# Substitutions in a minibinder against a Mytilus NTR domain protein

The target was an NTR domain-containing protein from Mytilus.

Target sequence: MNRLTLLVNTVLLVITWIANSAHGCSCFPQHPQSQFCSADFVFYGKVLREQVKKLPGDLYDNEIVRKYTMQLLHTMKGISARVDREIVVQSTGNDGMCGMSLQVGQQYVIMGHRSGRKKMFGFCDFVKRTSSLSFEETFFLFTTGPYSYLKNCKNGCDDISDSSKGCHFSHSHEHYGATDCLSRSALCRKDKTVCKWYNGENCPSITTRPASRTTPLYRPLPNKHS

Starting minibinder: NDDKRVARSIITFLKIIIERDGENFKTRKKYLIAIAEELEKFGDLKDRFKEVIKKLKKDPTSPKKIKKVEKKLLKVAQSLLKKLEKDDDDDDD

A model of the two together, with the target as the first chain:
Amino acid sequence: MNRLTLLVNTVLLVITWIANSAHGCSCFPQHPQSQFCSADFVFYGKVLREQVKKLPGDLYDNEIVRKYTMQLLHTMKGISARVDREIVVQSTGNDGMCGMSLQVGQQYVIMGHRSGRKKMFGFCDFVKRTSSLSFEETFFLFTTGPYSYLKNCKNGCDDISDSSKGCHFSHSHEHYGATDCLSRSALCRKDKTVCKWYNGENCPSITTRPASRTTPLYRPLPNKHS
Amino acid sequence: NDDKRVARSIITFLKIIIERDGENFKTRKKYLIAIAEELEKFGDLKDRFKEVIKKLKKDPTSPKKIKKVEKKLLKVAQSLLKKLEKDDDDDDD
């Protein structure tokens, strides 16, 4: 493989990576527990309908509104409507402006925020199609995770960040293996006076650091608390 | 209360998994054991759940046996939720 072919392949890989993460808003990976704690509402539901409203004079649909009528299948936080009732959630902006679209007929877990009476979600929120979850992710999300998340939001174990004294969560790409593992199955729970990771004991780098390294300059990412 | 929320969460998970064919059934067996252990915490059905767990650990992984256990655990979880929602268990006979 000559130098030109290697350069082209490398540039293509970088462009693909940038395109997958190049949205109009800045967000860093967050642990689902932090997203749950900061969310105003969390539910599991099926998309029944989509209504798209485009604003006049917005040539690139930067401020389009997508309204989704959802059938509630399970509520986890902040929704008093009964199971099987319909609710409306919406996103604003095109895909590049932190907007998100949902597929009609598909089922999602959504952790979102309220704006007045409107239930909003976007690119930086936890929005997952249930068919894309592994069995491990599905088990954790529907059994242990949300029950324990709510309890630990109130006792200080929602501080899951690079600077956390308890549950350290790196936002660095070099730690992606560990952060991806923790995000899929681990929870931060209070043990005596300190917060500790549970169900993440087999995750890479949770118990080890590179040898002999002094603390490098890390980028602090604030938790999104309400 | 929290017990009702856990029961609803387990019911929701089991409904999702029962509909997802083609998944690794060794992995499903692992999670069914965990669900049985969680359900054991909510009632005096400890011996029933121990029997289900013992049977799952001994039997070869097969799709038909796993689905049978999934459906049985779903019915147990639904019965538990129904019992937790009734007022007559709290007040009068």

All structures and changes in binding described here came from computation, and none was measured.

## The two interface helices

Round 1 combined Asp2→Gly, Val6→Thr, Ile16→Thr and Glu23→Gln, and the variant ranked worse than the starting design, which remained the reference. In the binder's first helix, Asp2 and Val6 had rested against target Tyr147, and Ile16 against target Tyr44 and Phe142, while loop residue Glu23 had no lasting contact. The variant could not be placed reliably. Putting polar threonines beside aromatic rings may have been costly, but no single substitution could be blamed.

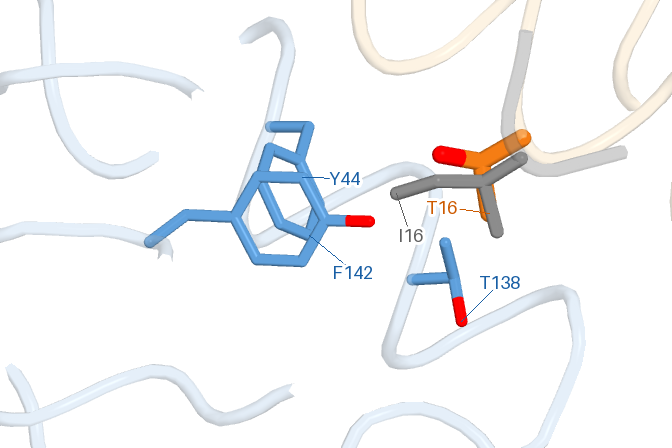
Ile16→Thr, laid onto the earlier pose by target Tyr44, Thr138 and Phe142, with the old side chain gray, the new one orange and target residues blue. Here and below, any dashes link polar atoms that lie close in one sampled model; the text counts only contacts that most of the models share.

Round 2 made Asp2→Lys alone, which was predicted to be harmless, though no improvement, and was not kept. Lysine gave up the contact with target Tyr147. Binder Ser9 also lost its hydrogen bond to target His74, and binder Tyr31 its contact with target Phe135, suggesting that these interactions contributed little.

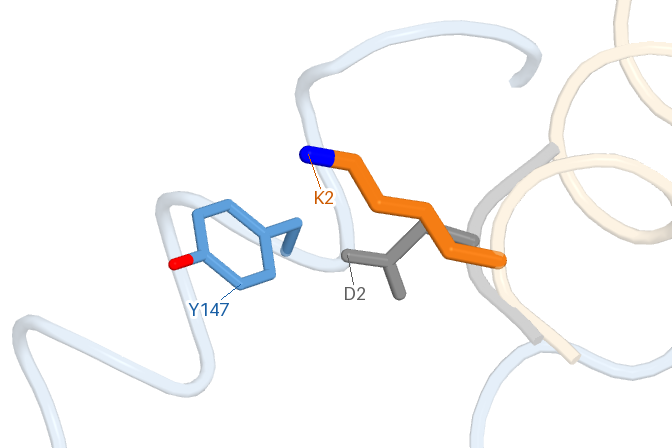
Asp2→Lys near target Tyr147.

In round 3, Arg28→Glu in the second helix was expected to enhance affinity, and this variant became the reference. Both side chains lay against target Phe135, and the binder shifted its pose. Reversing the charge may have favored that placement, but the contacts did not reveal why.

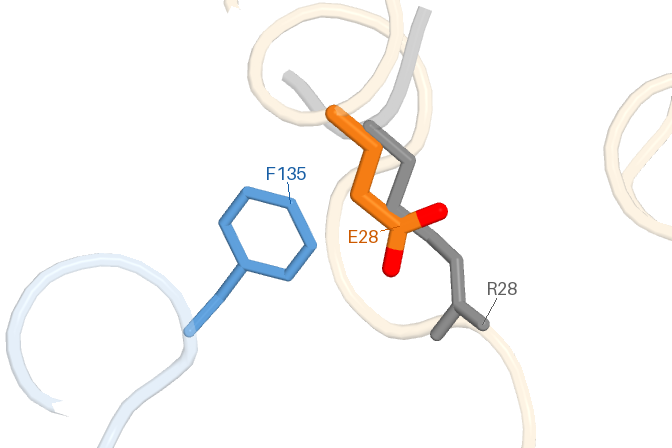
Arg28→Glu beside target Phe135, with the old binder laid onto the new pose.

Val6→Trp, Thr12→Ile and Tyr31→Phe, tried together in round 4, were predicted to be harmful and were dropped. Val6, by then touching target Leu221, gave way to a tryptophan that only grazed target Thr143. Ile12 kept threonine's contacts with target Tyr44, His74 and Phe142 but, lacking a hydroxyl, lost the hydrogen bond to His74. Phe31 met target Phe135, Glu136 and Phe139 as tyrosine had. The lost contacts might have mattered, but their effects could not be separated.

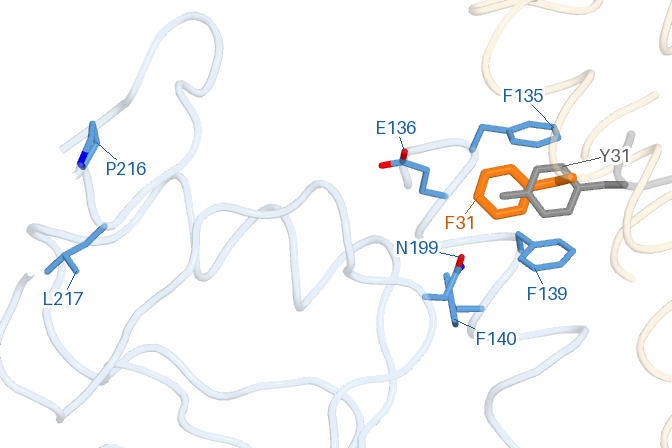
Tyr31→Phe among target residues including Phe135, Glu136 and Phe139.

Round 5 introduced Ile17→Phe, Lys30→Arg and Ile35→Pro. This variant ranked far worse, so the reference stood. Ile17 had touched target Phe135 and Ile35 target Phe139, whereas Lys30 had no stable partner. No trustworthy pose emerged. Proline lacks the backbone NH that a helix uses for hydrogen bonding, so it may have distorted the second helix; the bulkier Phe17 may also have crowded the interface.

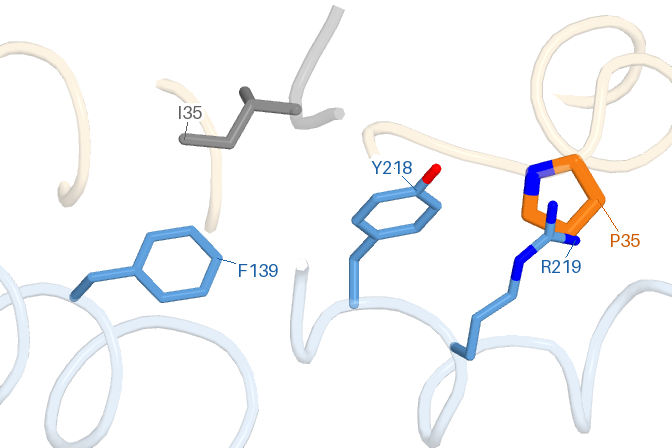
Ile35→Pro, laid onto the earlier pose near target Phe139, Tyr218 and Arg219.

Round 6 brought Arg5→Leu, Ser9→Pro and Tyr31→Pro, a set that was expected to reduce affinity and was discarded. Leu5 lost arginine's contact with target Tyr147. Where Ser9 had brushed target His74, Phe142 and Thr143, proline touched only His74. Pro31 still met target Phe135 and Phe139 but no longer Glu136. As the pose shifted, binder Phe25 reached Phe135, and binder Arg20 traded its hydrogen bond to target Thr138 for one to the backbone of target Ser131. A proline in each helix plausibly strained both.

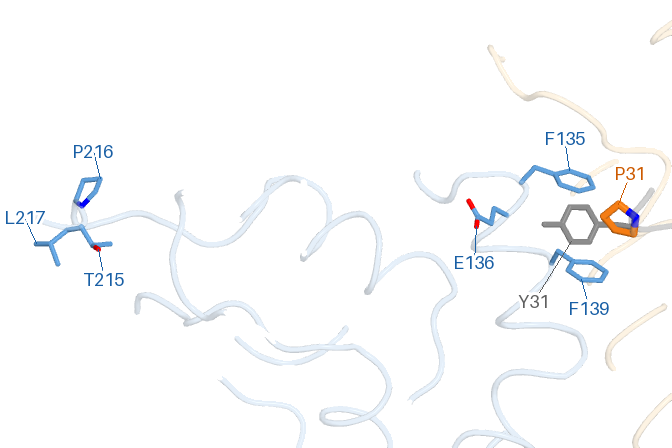
Tyr31→Pro beside target Phe135, Glu136 and Phe139.

## The connecting loop and its neighbors

Arg20→Val, the only substitution in round 7, was predicted to be very harmful and was not adopted. From the loop between the helices, arginine had formed hydrogen bonds to target Thr138 and to the backbone of target Thr130 and Leu133. With valine, the binder's position became uncertain. A short hydrocarbon side chain cannot make such bonds, so the design had probably lost a polar anchor.

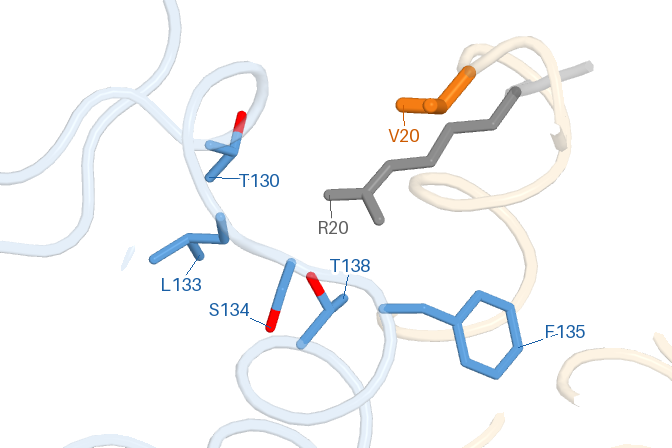
Arg20→Val near target Thr130, Leu133 and Thr138.

In round 8, Ile16→Leu ranked worse, leaving the reference unchanged. Leucine touched the same target residues as isoleucine (Tyr44, Thr138 and Phe142), but binder Arg20 lost its hydrogen bond to the target's Thr130 backbone. These isomers differ in where they branch, so the result suggested that shape mattered here as well as hydrophobicity, perhaps by positioning the nearby loop.

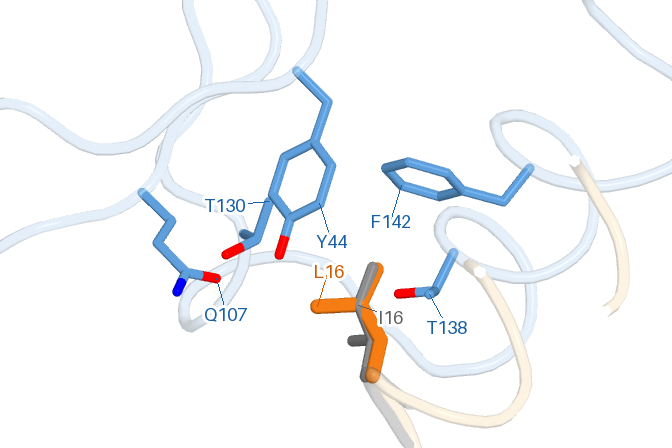
Ile16→Leu amid target Tyr44, Thr130, Thr138 and Phe142.

Round 9 grouped Ile17→Ala, Tyr31→Trp and Ala34→Val. They were expected to reduce affinity sharply and were set aside. In the reference, Ile17 met target Phe135, Tyr31 lay across target Phe135, Glu136 and Phe139, and Ala34 touched target Tyr218. The variant had no dependable pose to compare. Shrinking one side chain while enlarging the other two may have spoiled the fit around the target's phenylalanines.

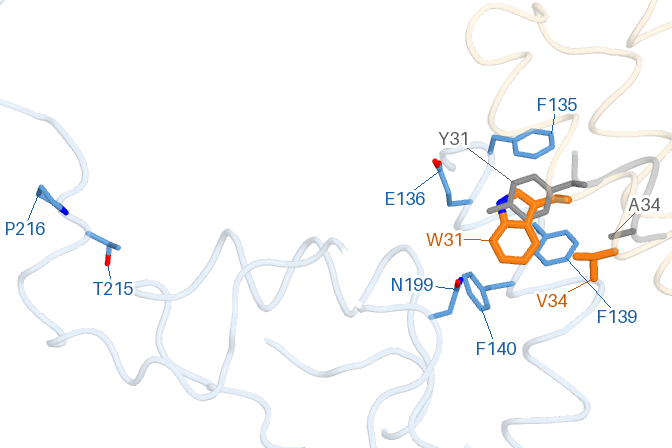
Tyr31→Trp and Ala34→Val near target Phe135, Glu136 and Phe139.

For round 10, Asp2→Lys returned with Ser9→Gly and Asp21→Pro. The combination was predicted to be helpful, and all three entered the reference. Lys2 gave up a faint contact with target Tyr147, and Gly9 skimmed target His74 and Phe142 but no longer Thr143, which binder Phe13 also left. Position 21 had no persistent contact before or after. These contacts did not explain the gain. Proline might have stiffened the loop next to Arg20, but it was never tested alone.

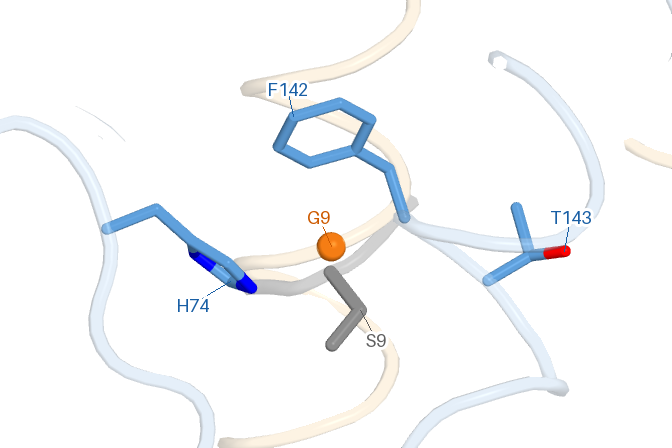
Ser9→Gly facing target His74, Phe142 and Thr143.

## The face against target Phe135 and Phe139

With Phe13→Leu, Arg20→Leu and Ile35→Met, the round 11 variant ranked far worse and was rejected. Leu13 in the first helix kept target Thr138 and Phe139 but exchanged Phe135 for Phe142. Leu20 made none of arginine's hydrogen bonds, while Met35 preserved the Phe139 contact. In the shifted pose, binder Ile10 reached target Thr143 and binder Ala34 reached Phe139, but binder Ile16 left Thr138. Losing both an aromatic ring and the loop's bonds probably outweighed the new contacts.

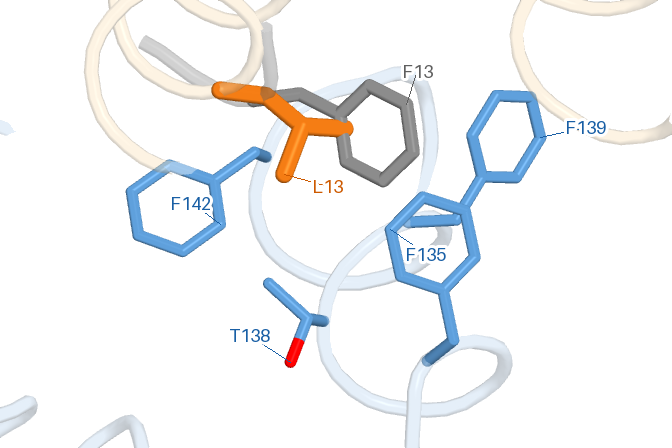
Phe13→Leu among target Phe135, Thr138, Phe139 and Phe142.

Round 12 tried the conservative substitutions Ile17→Val, Ile35→Leu and Glu38→Asp. This variant ranked better and replaced the reference. Val17 retained target Phe135, Leu35 only lightly met target Phe139, and position 38, in the second helix, stayed without a regular partner. The pose moved, bringing binder Leu32 against Phe135. Small changes in shape may have let the helices settle around that ring, although no one substitution could be credited.

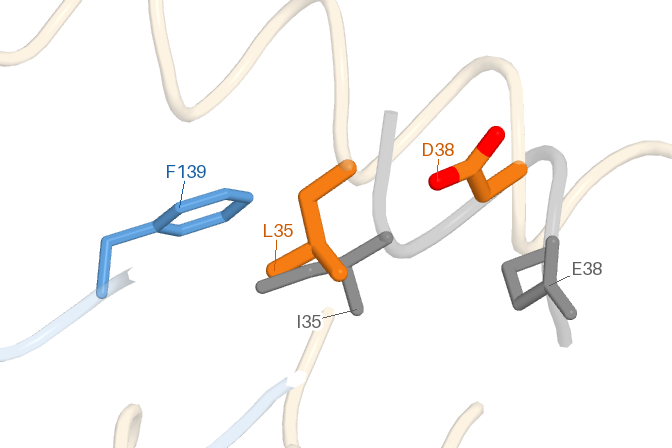
Glu38→Asp and Ile35→Leu, shown with target Phe139.

In round 13, Ile16→Asp was expected to reduce affinity greatly, and isoleucine stayed. It had nestled among target Tyr44, Thr130, Thr138 and Phe142, whereas aspartate merely brushed Thr138. The binder shifted, its Phe13 and Leu35 reaching target Thr143, while its Arg20 lost the bond to the Thr130 backbone and its Leu32 left target Phe135. A carboxylate is costly to remove from water, which likely made it a poor match for this partly aromatic patch.

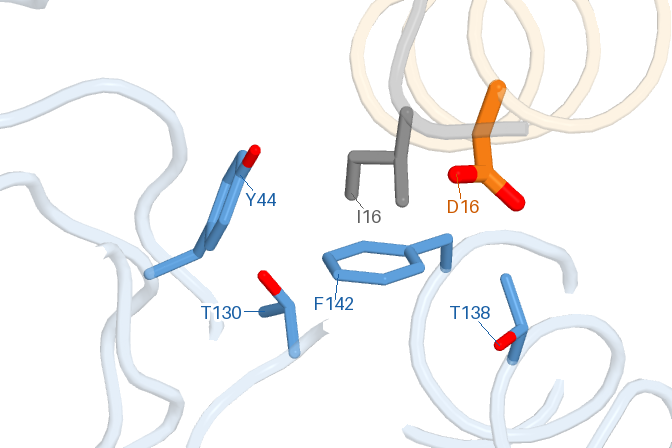
Ile16→Asp by target Tyr44, Thr130, Thr138 and Phe142.

## The loop and flanking helix positions

Round 14 isolated Arg20→Leu, which was predicted to be harmful and was not retained. Leucine leaned against target Ser131, but the hydrogen bonds to target Thr130, Leu133 and Thr138 were gone. Together with the valine result, this implied that nonpolar contact could not replace hydrogen bonding here.

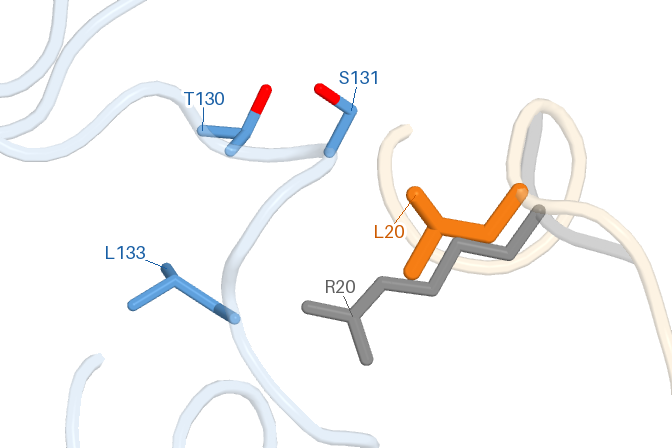
Arg20→Leu near target Thr130, Ser131 and Leu133, with the old binder laid onto the new pose.

Round 15 joined Val6→Trp, Thr12→Ile, Arg20→Lys and Lys30→Arg. Together they were expected to enhance affinity, and the reference took on all four. Lys20 kept the hydrogen bonds to the target's Thr130 and Leu133 backbone, lost the one to Thr138 and touched Ser131. Like arginine, lysine carries a charged donor on a long chain, well suited to backbone carbonyls. Ile12 met target Tyr44, His74 and Phe142, as threonine had. Positions 6 and 30 lacked stable contacts before and after, and a shift in pose brought binder Val17 against Thr138.

Trp6 and Ile12 had also appeared in round 4, when Thr12 still had a hydrogen bond to lose. Their effect may therefore have depended on the surrounding sequence.

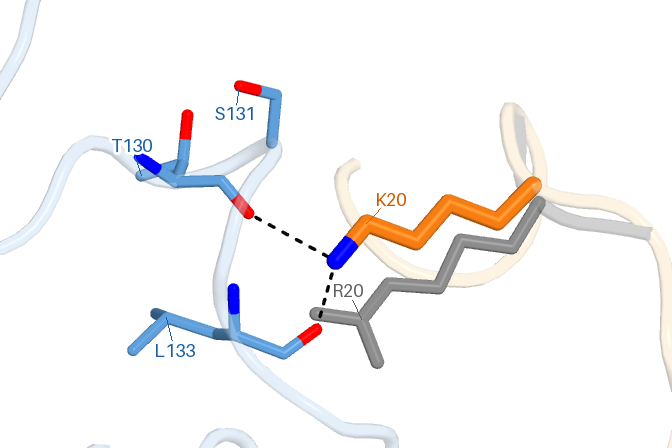
Arg20→Lys near target Thr130, Ser131 and Leu133, with the old binder laid onto the new pose.

Glu28→Gln, Arg30→Lys, Tyr31→Phe and Asp92→Lys made up round 16, which ranked level with the reference and did not replace it. Gln28 stayed against target Phe135. Lys30 newly touched target Tyr198 and hydrogen-bonded to target Asn199, and Phe31 added both, plus target Phe140, to tyrosine's partners. Position 92, in the tail, remained unengaged, while binder Lys20 left target Ser131. A broader interface thus brought no predicted benefit.

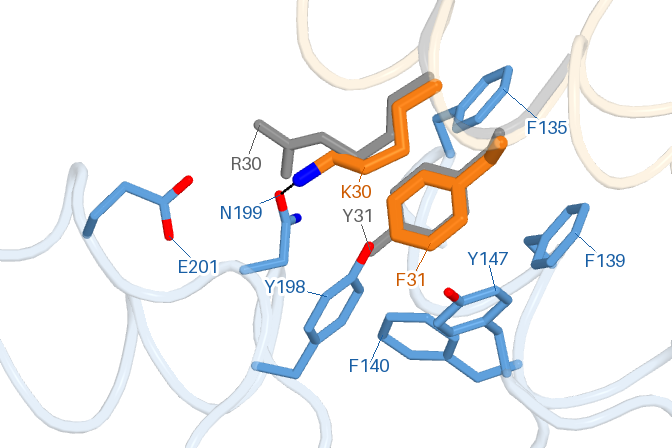
Tyr31→Phe and Arg30→Lys near target Phe135, Phe139, Phe140, Tyr198 and Asn199.

Round 17 applied Arg5→Glu, Phe13→Asn, Glu28→Asp and Arg30→Gln, which were predicted to be severely harmful and were left out. Arg5 had grazed target His74 and Thr75, Phe13 had sat against target Phe135, Thr138 and Phe139, and Glu28 had touched Phe135; Arg30 had no consistent contact. The variant could not be positioned with confidence. Replacing a central aromatic ring with a small polar amide seemed the likeliest cause, though it was not isolated.

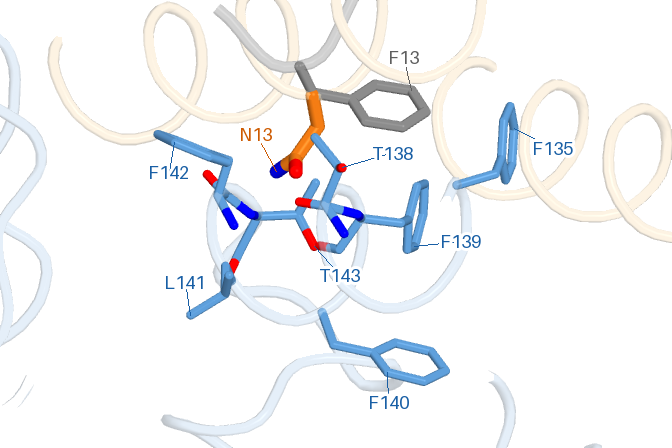
Phe13→Asn, laid onto the earlier pose by target Phe135, Thr138, Phe139 and Phe142.

## The interface as a whole

The best design came from round 15 and included the substitutions kept in rounds 3, 10 and 12. It ranked far better than the start, with a confidently predicted interface.

Final minibinder: NKDKRWARGIIIFLKIVIEKPGENFKTEKRYLIALAEDLEKFGDLKDRFKEVIKKLKKDPTSPKKIKKVEKKLLKVAQSLLKKLEKDDDDDDD

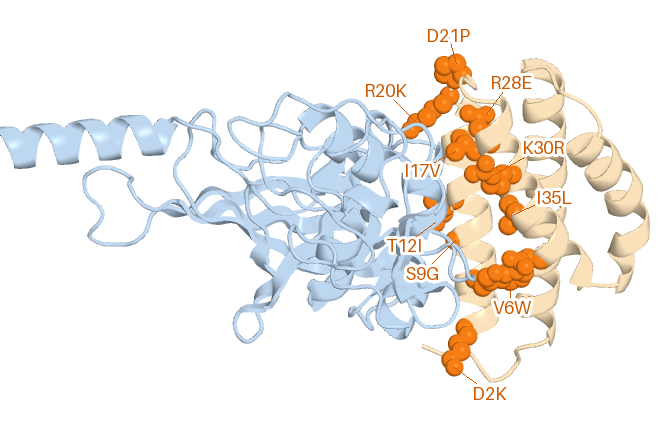
The whole final complex, with the target pale blue, the binder pale orange and side chains that differ from the start as orange spheres.

The predictions favored a largely hydrophobic binder face over the target helix bearing Phe135, Thr138, Phe139 and Phe142. Binder Phe13 and Tyr31 supplied aromatic rings against Phe135 and Phe139, while Val17, Glu28 and Leu32 surrounded Phe135 and Thr27 met target Glu136. Binder Ile12 covered target Tyr44, His74 and Phe142. At binder position 16, isoleucine was preferred to leucine and strongly preferred to aspartate. Position 20 called for a long hydrogen-bond donor, arginine or lysine, able to reach the target backbone at Thr130 and Leu133.

The predictions argued against nonpolar residues at position 20 and a negative charge at 16. Less certainly, because these came in combinations, they disfavored prolines within the two helices, loss of the ring at 13 and large size changes at 17. Above all, they favored a close hydrophobic fit around the target's phenylalanines, with a polar anchor at its edge.